Biochemist: The target is a nuclear transport factor 2 family protein from the TACK group, with this sequence: MNADQKTLTEVTQTLKGMFEAYKRKDLSGVLSYWATDSDIVIIGSGEDEKAVGIGKVVEGLLRDWAQADITAIGVKNFTVSAAGVVAWFAADFTYNYKVQGKEGALPGRLTGVVEKRNGKWLWVQMHFSTPSTVQDKGQSWPKP

The binder is a nanobody that starts as: EVQLVESGGGLVQAGGSLRLSCVASGISASLDIAAWYRQPPGNERDWVATIVDETTMYADSVKGRFTVSRDNAKNTLYLQMNSLEPEDTATYYCWDALNKIWGQGTLVTVSS

This is the structural model for those sequences.
Amino acid sequence: MNADQKTLTEVTQTLKGMFEAYKRKDLSGVLSYWATDSDIVIIGSGEDEKAVGIGKVVEGLLRDWAQADITAIGVKNFTVSAAGVVAWFAADFTYNYKVQGKEGALPGRLTGVVEKRNGKWLWVQMHFSTPSTVQDKGQSWPKP
Amino acid sequence: EVQLVESGGGLVQAGGSLRLSCVASGISASLDIAAWYRQPPGNERDWVATIVDETTMYADSVKGRFTVSRDNAKNTLYLQMNSLEPEDTATYYCWDALNKIWGQGTLVTVSS
């Protein structure tokens, strides 16, 4: 179900807050938005980017920050759905970054799941992907 | 219920060494995912080092000079600080990621 206005506002705020901490390379700030359950998951766009549990999430964050500065986050077409204390969202999502002073952009799509605990929406799952480089617009399958 | 207590801070001359300790106490106290931060006088708290299981990571400003380690039998996190510089002067804090708690800090002053 589409989220009501209050939930939409609250989930939008947790997304902004978490990614502002991420841009600052603020480990404790980022983790303040995450649940610490053993089954939390982050899936990134790279081949080796699946993190299950806080330990692997920390390793992933520290690797990200060692390799780049994140200069901006772009969000478009943001949608939020909710049921009880669980909400899920999807967006067109772009990381803007610098590596050794050279700017880059990684456009893609972000989905995630948050759970409300003690009045705060905590992240329990996040997935970022990029469109396939072997599927043209309009193609559901890559050519063999 | 989980508490973190740092110790080992003090006054040291530039080029010197100190070893900080952070003891975790309480039921289910653990430092499996833990970090050191520091807050220079009049500044924001900065990340220094993190340990996750056997993996260690360091801020560029301390790499090669500082070593984080852990003794699970004693529930203690350590920070060995070598080749100290005046810019290392700060209150040093231990942080536990799983319980999301901070210690109260230990002051390190490096004089030139």
């Amino acid at each position: 179900m589409n989220a009501d206005q209050k939930t939409l506002t609250e989930v939008t705020q947790t997304l902004k807050g978490m990614f502002e901490a991420y841009k600052r390379k603020d480990l404790s700030g980022v983790l303040s938005y995450w649940a610490t359950d053993s089954d939390i998951v982050i899936i990134g766009s790279g081949e080796d980017e699946k993190a299950v549990g806080i330990g692997k999430v920390v390793e992933g964050l520290l690797r990200d920050w060692a390799q780049a500065d994140i200069t901006a986050i772009g969000v478009k077409n943001f949608t939020v759905s909710a049921a009880g204390v669980v909400a899920w969202f999807a967006a067109d999502f772009t990381y803007n970054y610098k590596v050794q002073g050279k700017e880059g952009a990684l456009p893609g799509r972000l989905t995630g799941v948050v759970e409300k605990r003690n009045g705060k929406w905590l992240w329990v799952q996040m997935h970022f992907s990029t469109p396939s480089t072997v599927q043209d617009k309009g193609q559901s399958w890559p050519k063999p | 219920e989980v508490q973190l207590v740092e110790s080992g801070g003090g006054l040291v001359q530039a080029g010197g060494s100190l070893r900080l300790s952070c003891v975790a106490s309480g039921i289910s106290a653990s430092l499996d995912i833990a970090a050191w931060y520091r807050q220079p006088p009049g500044n924001e708290r900065d990340w220094v080092a993190t340990i996750v299981d056997e993996t260690t990571m360091y801020a560029d400003s301390v790499k090669g000079r500082f070593t984080v380690s852990r003794d699970n039998a004693k529930n203690t996190l350590y920070l060995q600080m070598n080749s100290l510089e005046p810019e290392d002067t700060a209150t040093y804090y231990c942080w536990d990621a799983l319980n999301k708690i901070w210690g109260q800090g230990t002051l390190v002053t490096v004089s030139s």

Where do they meet?

Structural biologist: On a mostly helical patch of the target. One side holds L27, S28 and L31, with loop residues K25, W34 and T36; the other holds I54, G55, V58, E59 and L62. Numbering is sequential along each chain, with no antibody scheme. All structures and effects on binding are computed by a model, not measured.

Biochemist: The first trial is T55→L/L98→I, in the nanobody's CDR2 and CDR3. What happens?

Structural biologist: The pair is predicted to impair binding. Originally, T55 only grazes target E59, while L98 rests against target I54. Isoleucine branches closer to the backbone than leucine and might fit there less well, but the variant has no reliable placement, and neither change can be blamed alone.

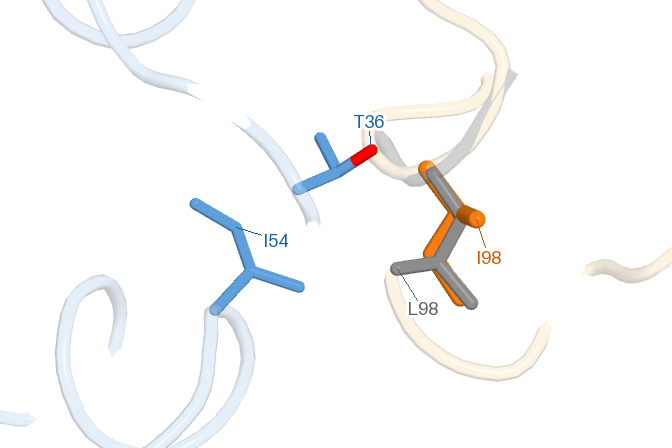
L98→I is shown with the old side chain in gray, the new one in orange, and target T36 and I54 in blue. Only one of the repeated predictions is pictured each time, with dashes for its possible hydrogen bonds; the text follows the consensus of the predictions, so the two can differ.

Biochemist: What about V52→L/L98→I, again from the starting sequence?

Structural biologist: This is also predicted to impair binding. V52 in CDR2 nestles against target G55, V58 and E59. Glycine lets a neighbor come close to a helix, and leucine may be too long for that space. The new contacts are uncertain, though, and L98→I is common to both losses.

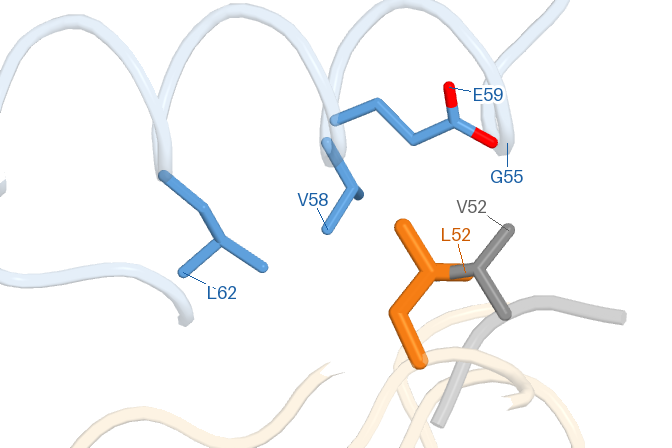
V52→L is shown with target G55, V58, E59 and L62.

Biochemist: And M57→W, in CDR2?

Structural biologist: It is predicted to improve binding, and this variant becomes the parent sequence. Methionine touches target L62, whereas tryptophan reaches both L62 and R63. Its broad ring probably covers more of the helix, where leucine and the carbon stretch of arginine offer nonpolar surface.

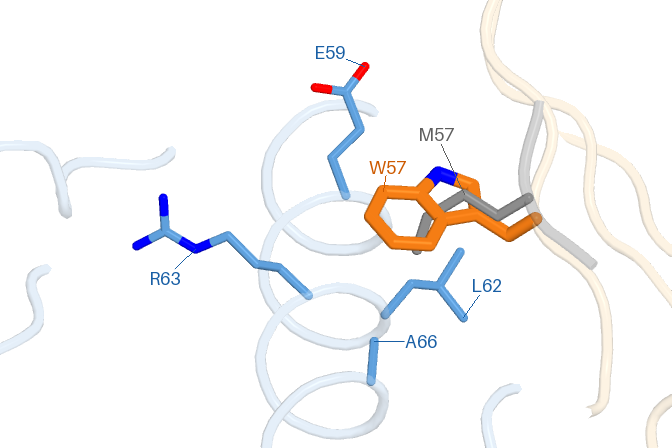
M57→W appears beside target E59, L62, R63 and A66.

Biochemist: What does W95→Q do in CDR3?

Structural biologist: It is predicted to impair binding severely. W95 lies across target L27, S28 and L31, and with glutamine the nanobody finds no dependable position. A smaller, polar side chain presumably cannot replace the ring's cover over those leucines.

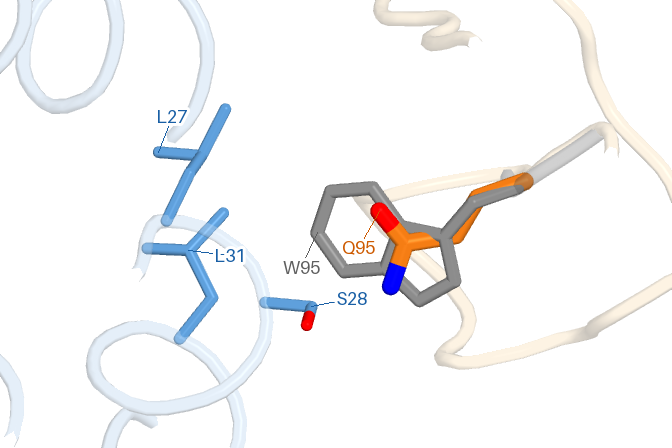
W95→Q is overlaid on the parent's pose, with target L27, S28 and L31.

Biochemist: How does I33→V/K100→N fare, in CDR1 and CDR3?

Structural biologist: The prediction is greatly impaired binding. In the parent sequence, I33 contacts target I54, G55 and V58, while K100 hydrogen-bonds to the backbone of target L31 and W34 and leans on T36. Both replacements are shorter and may fall out of reach, but their contacts are unresolved, and this trial cannot separate them.

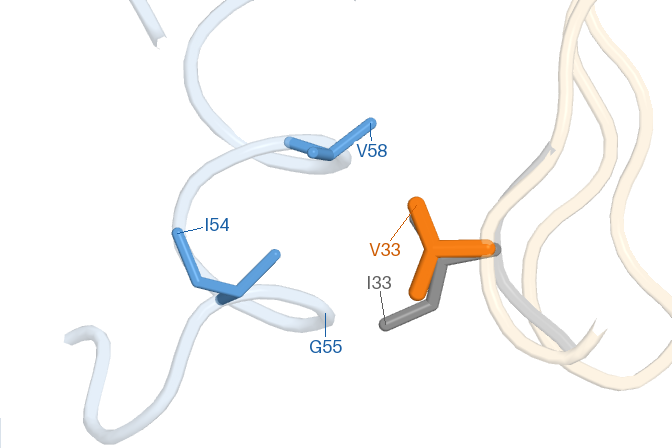
I33→V is overlaid on the parent's pose, with target I54, G55 and V58.

Biochemist: What comes of V52→L/W95→L?

Structural biologist: Together they are predicted to impair binding sharply, leaving no trustworthy arrangement of the complex. The changes affect both sides of the site, around target G55 and target L27. Leucine keeps both positions hydrophobic, so size and shape seem to matter at one or both.

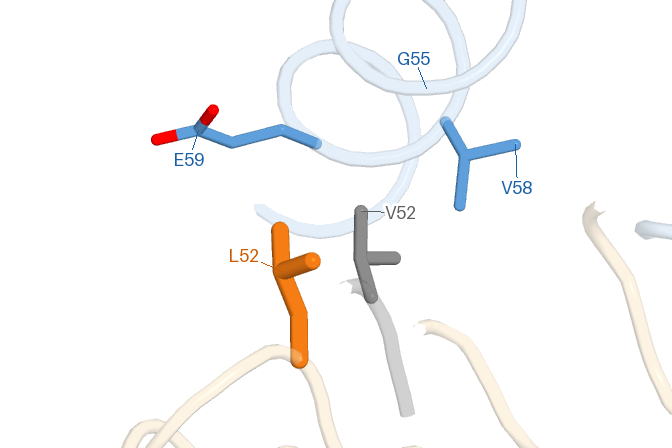
V52→L is shown against target G55, V58 and E59.

Biochemist: And K100→T by itself?

Structural biologist: That change is predicted to impair binding greatly. Lysine's long chain ends in an amino group well suited to donating hydrogen bonds to backbone carbonyls, such as those of target L31 and W34. Threonine is probably too short to do the same, although the variant cannot be placed with confidence.

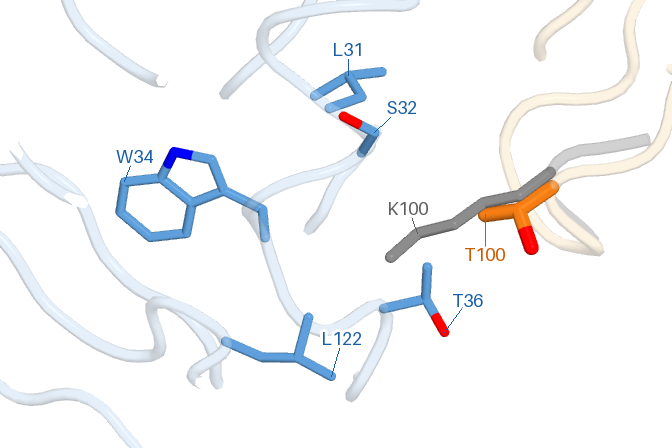
K100→T appears with target L31, S32, W34, T36 and L122.

Biochemist: What about W95→Q/L98→E, both in CDR3?

Structural biologist: Heavily impaired binding is predicted, with no clear bound position. Polar groups replace the hydrophobic side chains that meet target L27, L31 and I54. Burying glutamate's charge could be costly, but W95→Q already does great damage alone, so the share of L98→E is unknown.

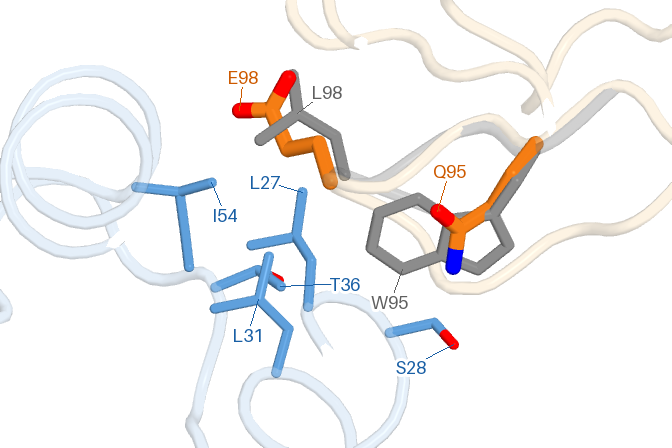
W95→Q/L98→E is overlaid on the parent's pose, with target L27, S28, L31, T36 and I54.

Biochemist: Back in CDR2, what does W57→R give?

Structural biologist: It is predicted to impair binding, so tryptophan stays. Arginine keeps the contact with target L62 but loses target R63. Like methionine, it lacks a broad ring, and its positive charge may also be unwelcome near R63.

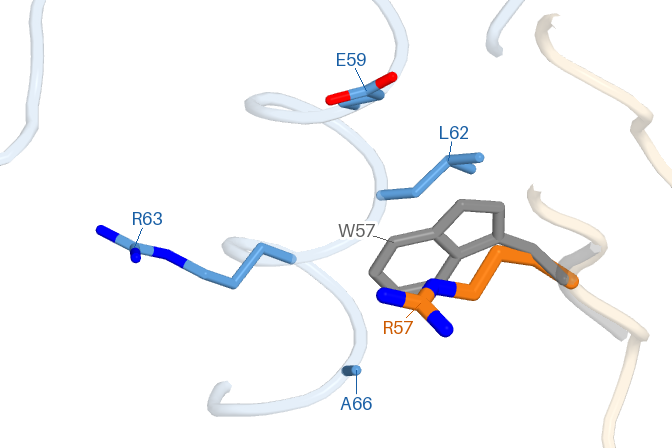
W57→R is shown with target E59, L62, R63 and A66.

Biochemist: How about K100→R?

Structural biologist: It is predicted to impair binding severely, despite keeping the charge. No credible complex emerges to show what replaces lysine's bonds to target L31 and W34. I would infer that arginine's wide, flat tip does not suit a spot that accepts lysine's compact one.

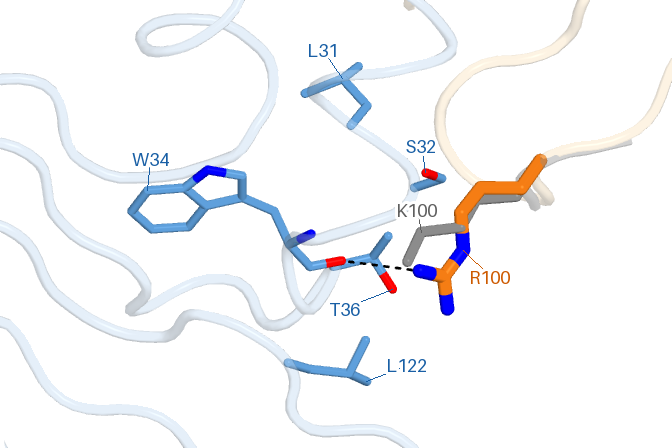
K100→R appears with target L31, S32, W34, T36 and L122.

Biochemist: What happens with A29→S/N99→L, in CDR1 and CDR3?

Structural biologist: The pair is predicted to improve binding, and both changes join W57 in the parent sequence. Neither position touches the target consistently, before or after, so the contacts do not explain the gain. An effect on loop shape is possible, from either change or both.

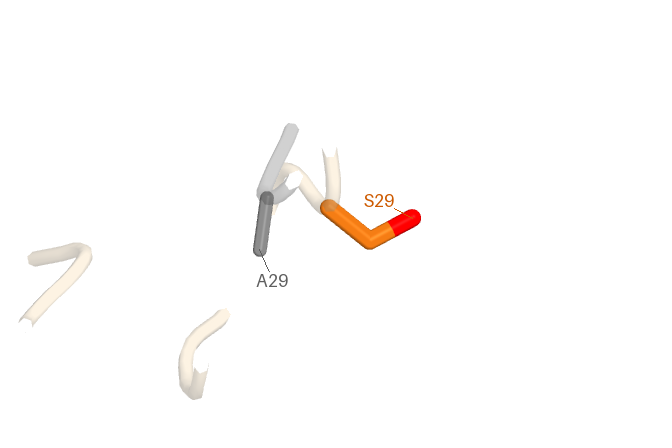
A29→S is shown with no target residue near enough to draw.

Biochemist: And K100→F on that parent sequence?

Structural biologist: It is predicted to impair binding greatly. Phenylalanine does settle against target S28, L31 and S32, but its ring cannot make the hydrogen bonds to the L31 and W34 backbone. Across the site, binder I33 also loses target V58. Nonpolar contact here appears to be a poor exchange for those bonds.

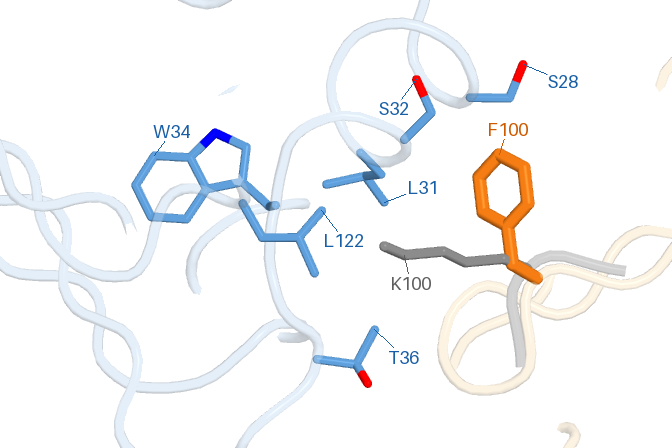
K100→F is shown among target S28, L31, S32, W34, T36 and L122.

Biochemist: What does A97→Y do in CDR3?

Structural biologist: Severely impaired binding is the prediction. Alanine only brushes target L31, T36 and I54, but light contact need not mean spare room. Tyrosine may crowd the interface or distort the loop; its placement is too uncertain to tell.

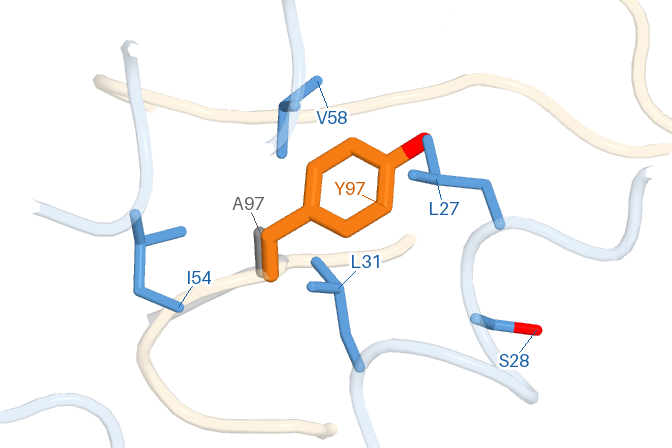
A97→Y is overlaid on the parent's pose, with target L27, S28, L31, I54 and V58.

Biochemist: And I33→S, in CDR1?

Structural biologist: Predicted binding is essentially unchanged, and the parent sequence keeps isoleucine. Its contacts with target I54, G55 and V58 shrink to a glancing touch of serine on G55, so they seem dispensable. That points toward K100→N as the likelier cause of the earlier I33→V/K100→N loss.

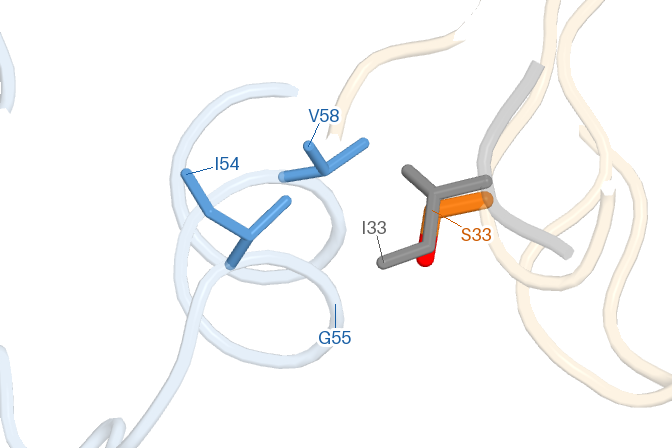
I33→S appears beside target I54, G55 and V58.

Biochemist: What does K100→R give now that the binder carries S29 and L99?

Structural biologist: Again it is predicted to impair binding greatly. Lysine still bonds to the backbone of target L31 and W34 in this parent sequence, while the arginine variant has no settled position. The preference for lysine holds in both backgrounds.

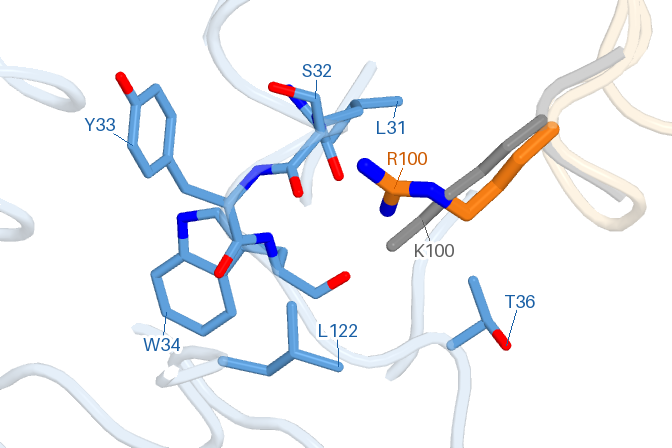
K100→R is overlaid on the parent's pose, with target L31, S32, Y33, W34, T36 and L122.

Biochemist: What about T50→P, in CDR2?

Structural biologist: It is predicted to improve binding greatly, and is carried forward. Threonine touches target L62, whereas proline touches both L27 and L62, bridging the two sides of the site. Binder W47 also gains a hydrogen bond to the backbone of target K25, while binder I33 loses target V58. Proline's compact nonpolar ring probably suits the leucines better than a hydroxyl does, and its rigidity may help position nearby residues.

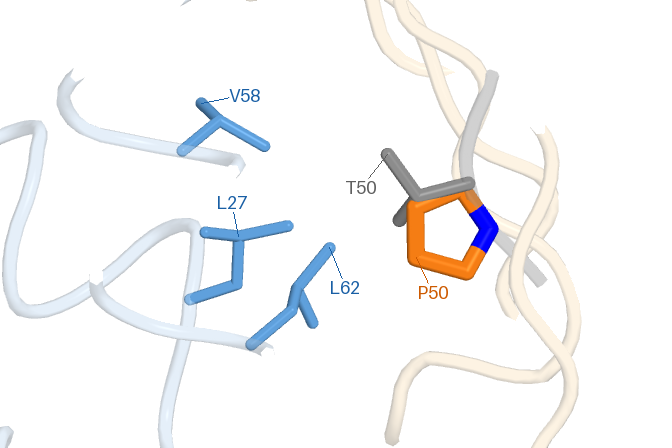
T50→P is shown with target L27, V58 and L62.

Biochemist: Which design comes out best overall?

Structural biologist: The one carrying A29→S/T50→P/M57→W/N99→L, which is predicted to bind far better than the start and has a confidently modelled interface. Its sequence is: EVQLVESGGGLVQAGGSLRLSCVASGISSSLDIAAWYRQPPGNERDWVAPIVDETTWYADSVKGRFTVSRDNAKNTLYLQMNSLEPEDTATYYCWDALLKIWGQGTLVTVSS

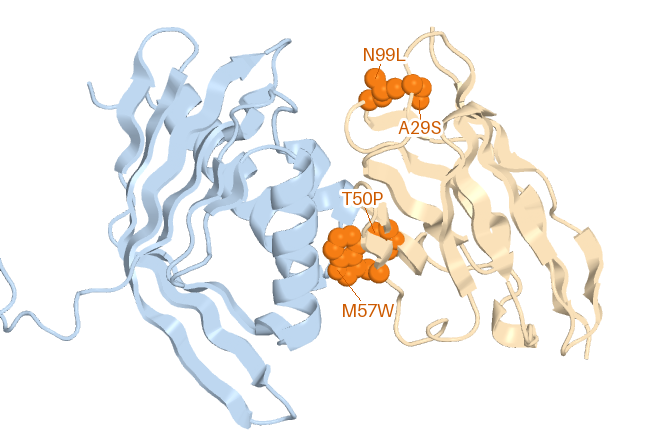
The whole final complex is shown with the target in pale blue, the binder in pale orange, and side chains that differ from the start as orange spheres.

Biochemist: So what does this target want from a binder?

Structural biologist: The predictions favor well-fitted nonpolar cover for its leucines, together with hydrogen bonds to its backbone. On the binder, that means tryptophan at 95 over target L27 and L31, proline at 50 between target L27 and L62, and tryptophan at 57, which in the final design lies against target E59 and L62. Position 100 favors lysine, bonded to the backbone of target L31 and W34, over threonine, phenylalanine and even arginine.

Binder V52, by target G55, and L98, on target I54, are worth keeping, though they change only in pairs. The framework also takes part: Y37 hydrogen-bonds to target S28, W102 rests on that serine, and W47 meets target K25 and L62, but no trial tests those three. Binder S29 and L99 are favored as a pair for unclear reasons, and position 33 tolerates serine.

The predictions argue against replacing K100, putting glutamine at 95 or arginine at 57, and forcing a residue as large as tyrosine into 97. On this surface, matching charge or hydrophobicity does not appear to be enough unless the shape also fits.